# Tuning a minibinder against an N-acetylglutamate synthase

Our starting design is a 64-residue minibinder with an N-terminal loop followed by two helices. It sits against a GNAT-family N-acetylglutamate synthase from Thermoactinomycetaceae, possibly one domain of that protein.

Target sequence: MYSVRQANTKDRETIVRLLRQASVSDWGVECHPENFLMVDDCRSHQSVGTVGLEVYGTKGVLRSFVLEKRFRNAKSILELIGVILSHVQRSSLQEIYLITGINPDIFQVFGFEPLDWESLPEEIRSSAQNRNVGPQEGIPMIYRCGNNSSTKIEWDSKKV

Starting binder: QIFIELDEDDKELIKEILRLARELRRVFRRKRRKLKKEGESTKDKIIYLIFAILRAFEKEEKKQ

The binder's loop forms backbone hydrogen bonds with target S64, F65 and I99, placing binder F3 among hydrophobic side chains. Helix 1 lies along target A74, I77, L78 and I106, while helix 2 reaches target K75 and W155.

All structures and effects here come from a prediction model, and real binding may differ. Each design mutates the baseline, the best binder so far.

## 1. Q1G, E5Y, D44E, E58D

Due to these mutations, the predicted interaction is reinforced. In the binder's loop, Y5 rests against target V24, which glutamate only grazed, while G1 gives up glutamine's hydrogen bond to target S127. On helix 2, D58 gains a salt bridge to target K75, and E44 loses contact with target W155. The new hydrophobic contact and charge pair plausibly outweigh the losses. All four mutations enter the baseline.

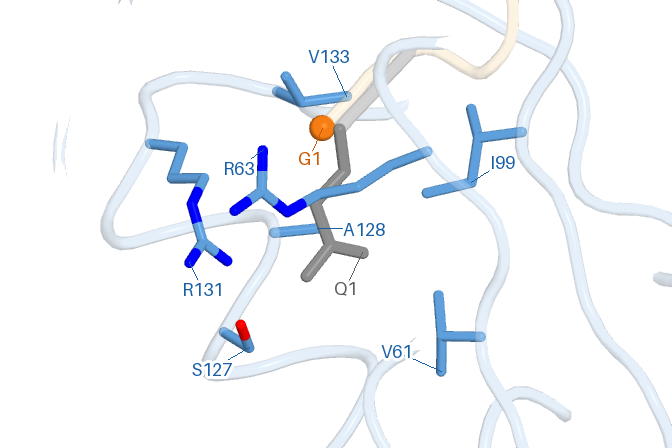
Q1G near target R63, S127 and R131, with the old side chain gray, the new one orange and target residues blue. Here and below, any dashes link polar atoms that lie close in one sampled model; the text follows the consensus of the predictions, so the two can differ.

## 2. Y5F, L18K, R22H

This trio is a large predicted loss for binding. Binder F5 still meets target V24 and adds A22. On helix 1, however, K18 loses leucine's hydrophobic contact with target I106, and H22 loses arginine's salt bridge to target D105. These helix changes are the likelier causes, and the baseline stays.

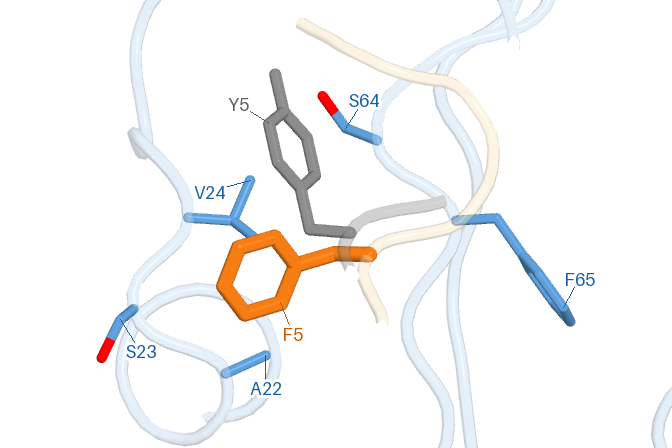
Y5F beside target A22 and V24.

## 3. Y5S, L13F, E38I, K62R

These changes seem to hurt predicted binding badly. The model cannot place the binder reliably, so only the old contacts offer clues. Serine removes the ring beside target V24, and phenylalanine may crowd the helix 1 site against target A74 and I77. Binder E38 had no lasting contact, and K62R keeps a positive charge near target R43.

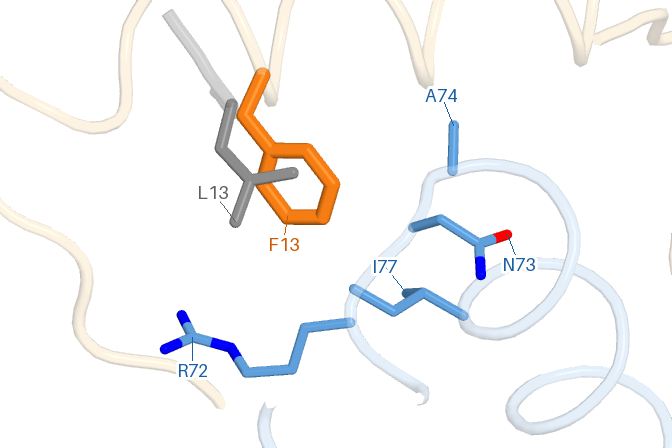
L13F with target R72, N73, A74 and I77.

## 4. I2Y

With I2Y, the modelled binder grips the target worse. The loop tyrosine keeps the backbone bond to target S64, reaches target I99, T100 and G101, and hydrogen-bonds to the backbone of target E137. But it leaves target V133, and contacts with target I102 and L78 fade elsewhere. The larger ring may unsettle its neighbors, and the baseline keeps isoleucine.

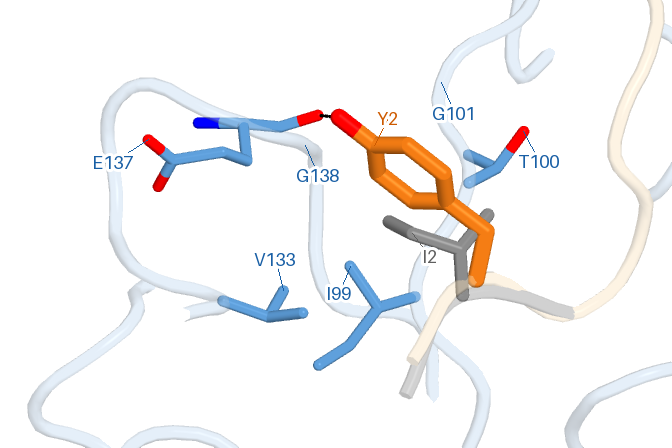
I2Y among target I99, G101, V133 and E137.

## 5. D10E, E16M, R22K, L54F

This variant probably binds far less strongly, and its predicted placement is unreliable. Binder D10 and R22 had formed salt bridges with target R72 and D105, and their replacements keep the charge but alter the reach. M16 changes the contact with target A74, while F54 may be too bulky where helix 2 meets target L78 and E79. No single cause stands out.

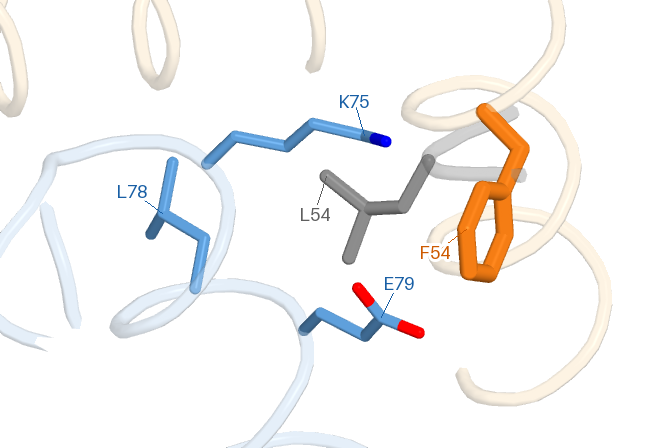
L54F beside target K75, L78 and E79.

## 6. F3Q, L20R, R22Q

Relative to the baseline, this variant sharply reduces predicted binding, leaving no dependable arrangement. Binder F3 had filled a pocket of target V51, L62, F65, I81, L98 and F107, a poor home for polar glutamine. On helix 1, R20 brings a positive charge beside target K75 and L78, and Q22 removes the charge paired with target D105. Each could contribute.

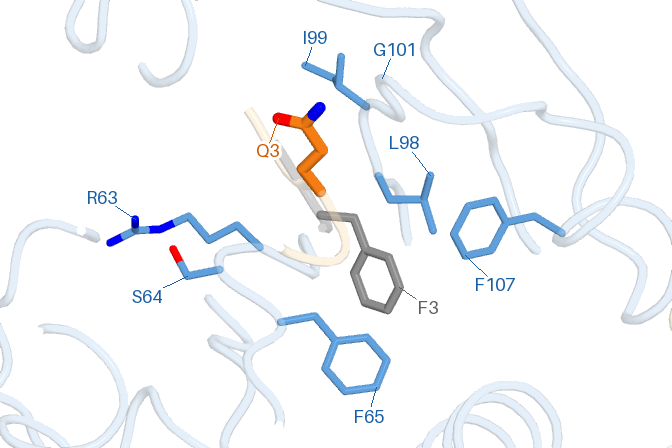
F3Q near target F65, L98 and F107.

## 7. Y5N, D10S, E16K, I17E

Due to these mutations, the predicted interaction is severely undermined, and the binder's position becomes uncertain. Binder I17 had nestled against target A74, I77, L78 and I106, where burying a glutamate should be costly. The other mutations remove the ring at target V24, remove the charge paired with target R72, and reverse a charge beside target A74.

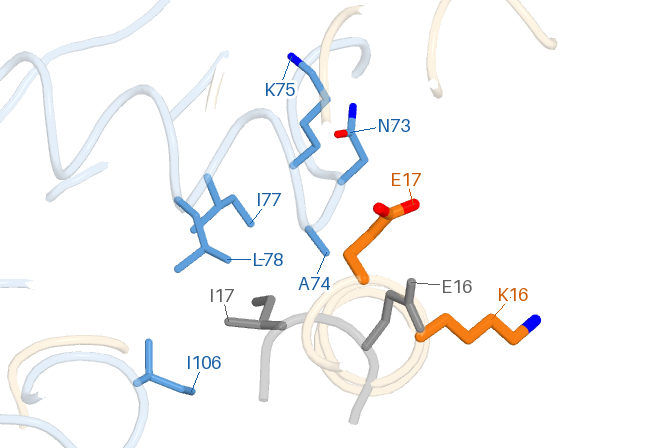
I17E and E16K laid onto the earlier design's pose, near target A74, I77, L78 and I106.

## 8. F3Q, L6I, R25F, R55A

This set is a heavy loss for predicted binding, with no trustworthy docking. Binder L6 had touched target I102, whereas the helical R25 and R55 only skimmed the target. F3Q again takes the aromatic ring from its pocket, making it the leading suspect, though it is never tested alone.

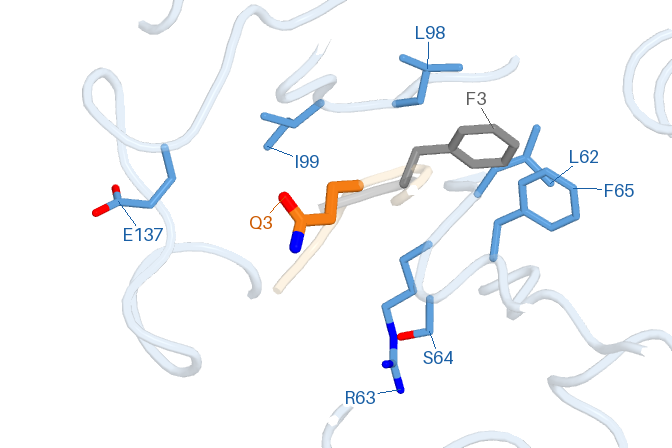
F3Q with target L62, F65, L98 and I99.

## 9. I2Y, K45G, F51L

These changes seem to help predicted binding. Binder Y2 again bonds to the backbone of target E137, but this time keeps target V133. On helix 2, L51 meets target E79 and G82 instead of phenylalanine's partner V83, and position 45 makes no lasting contact either way. Binder L24 also gains target V109.

Since I2Y alone was unfavorable, its companions evidently matter, perhaps by reseating helix 2. All three join the baseline.

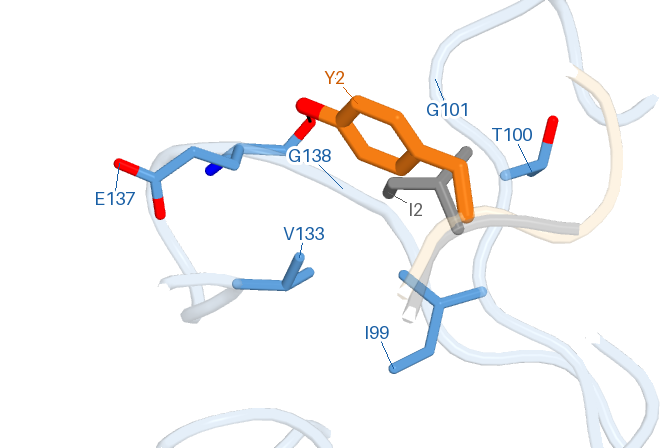
I2Y beside target G101, V133 and E137.

## 10. Y2F, L24F, L51D

With these mutations, the binder is predicted to grip the target far worse, and the model finds no convincing fit. Binder F2 lacks the hydroxyl that could bond to target E137, and F24 adds bulk against target V109. Binder D51 puts a negative charge where leucine met target E79, so repulsion is plausible.

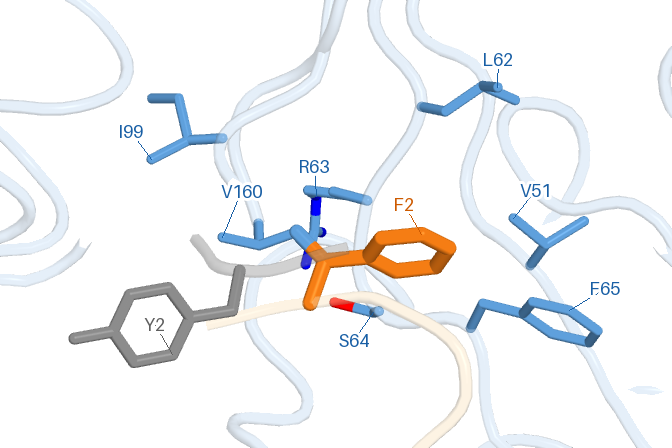
Y2F, shown with target R63, S64, F65 and I99.

## 11. L6Y, E44T, L51A

This variant probably binds less strongly in the model. Binder Y6 gains a hydrogen bond to the backbone of target G101 and firmer contact with target I102, while T44 merely brushes target Q89. But A51 no longer reaches target E79 and G82, and binder A21 loses target L78 and I106. Looser helix contacts may outweigh the loop's gains.

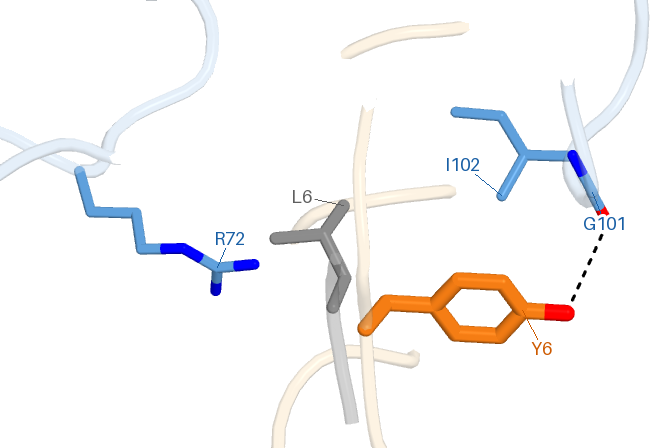
L6Y near target G101 and I102.

## 12. E16D, E44A, I50V, D58S

What this variant does to predicted binding is reduce it. On helix 1, the shorter D16 withdraws from target A74. On helix 2, V50 and S58 still meet target F110 and K75 respectively, and A44 grazes target Q89. Trimming these side chains may loosen the fit, and serine offers no charge to complement the lysine.

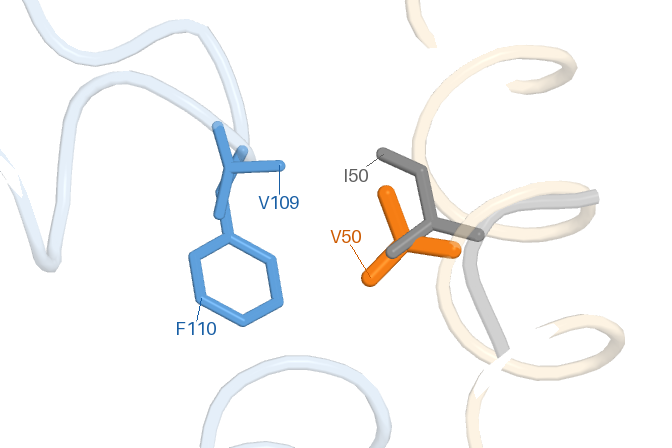
I50V beside target V109 and F110.

## 13. G1Q, L18V, R55D

Due to these mutations, the modelled interaction is undermined. Binder Q1 settles against target R131 and V133, though Y2 loses V133, and V18 keeps leucine's partners, target N103 and I106. On helix 2, D55 loses arginine's contact with target M1 and its salt bridge to target E79. That charge reversal is the likeliest cost.

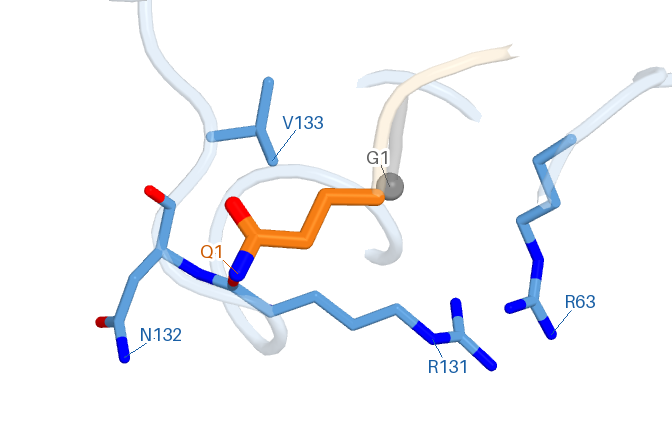
G1Q near target R131 and V133.

## 14. E40P

E40P is a predicted gain for binding. In the loop between the helices, glutamate made no lasting contact, and proline only brushes target W155. Farther away, binder Y2 gains target I99 and binder L6 regains target I102, while Y5 loses target S64. Direct contact explains little, but proline may stiffen the loop favorably. It enters the baseline.

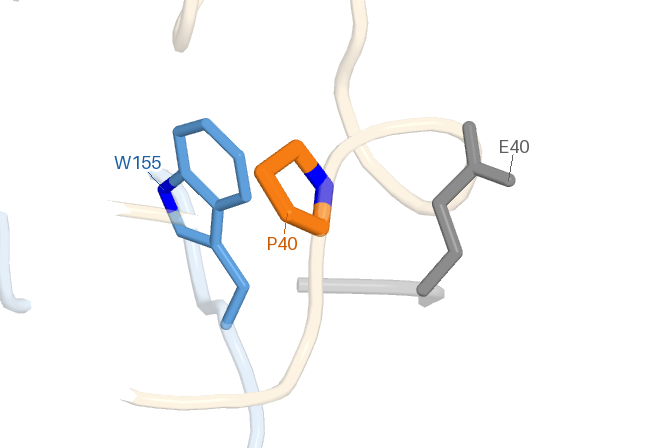
E40P near target W155, with the old binder laid onto the new pose.

## 15. D10E, E16Q, E38Q

These changes seem to do essentially nothing to predicted binding. Binder E10 restores a salt bridge to target R72 that the baseline had lost, Q16 eases away from target A74, and Q38 stays clear of the target. Small effects may cancel, and the baseline stands.

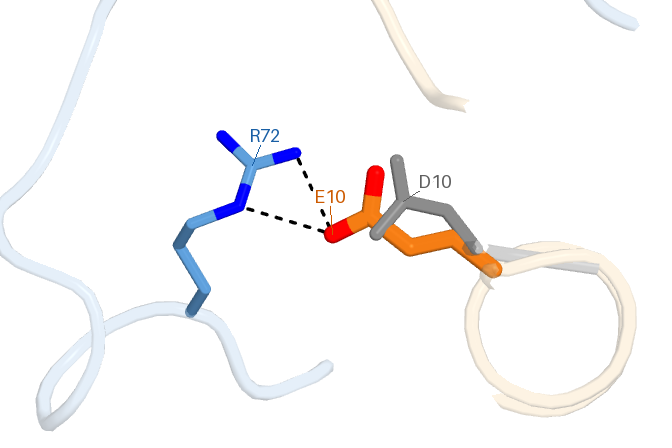
D10E beside target R72.

## 16. T42S

With T42S, the modelled binder grips the target about the same. Neither side chain at this position between the helices makes lasting target contact, which fits the neutral result. The baseline keeps threonine.

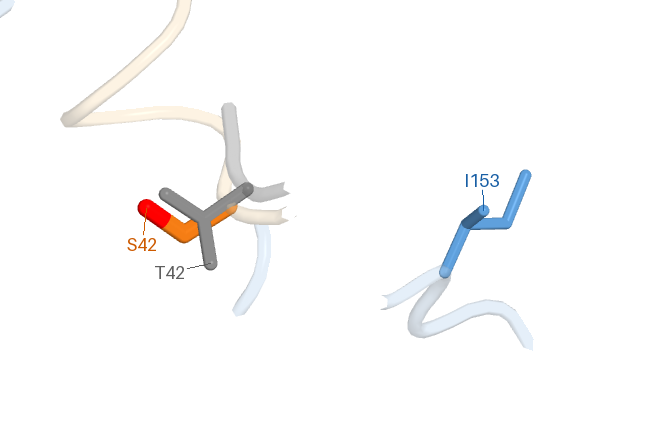
T42S near target I153.

## The resulting binder

Design 14 is the best overall, with a confidently modelled interface and far better predicted binding than the start. It carries Q1G, I2Y, E5Y, E40P, D44E, K45G, F51L and E58D.

Final binder: GYFIYLDEDDKELIKEILRLARELRRVFRRKRRKLKKEGPSTKEGIIYLILAILRAFDKEEKKQ

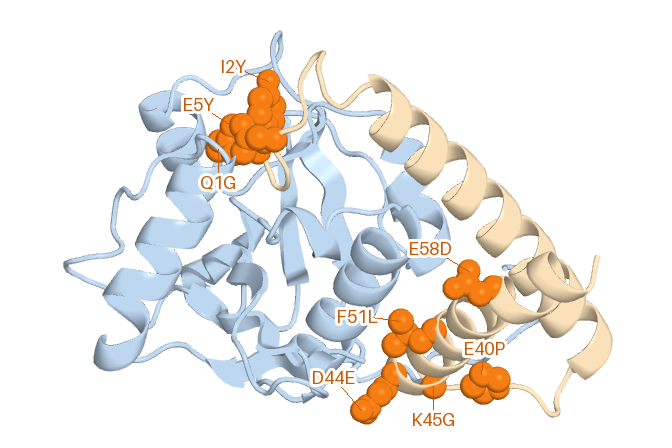
The final complex, with the target pale blue, the binder pale orange and side chains that differ from the start as orange spheres.

## What this target wants

The predictions favor an N-terminal loop that bonds to the target's backbone and fills its hydrophobic pocket with binder F3. Tyrosine suits binder position 5, beside target V24, and suits position 2 when accompanied by K45G and F51L.

On the helices, the favored design presents aliphatic L13, I17, L18 and L20 to the target surface around A74, I77, L78 and I106, with binder I50, L51 and L54 extending the contact. Its charges complement the target's: binder R22 pairs with target D105, binder R55 with target E79, and binder D58 with target K75. Proline is favored at binder position 40.

The predictions argue against polar or charged side chains at binder positions 3, 17, 18 and 20, acids at 51 and 55, and added bulk at 13, 24 and 54. These warnings remain inferences, because each comes from designs carrying several mutations.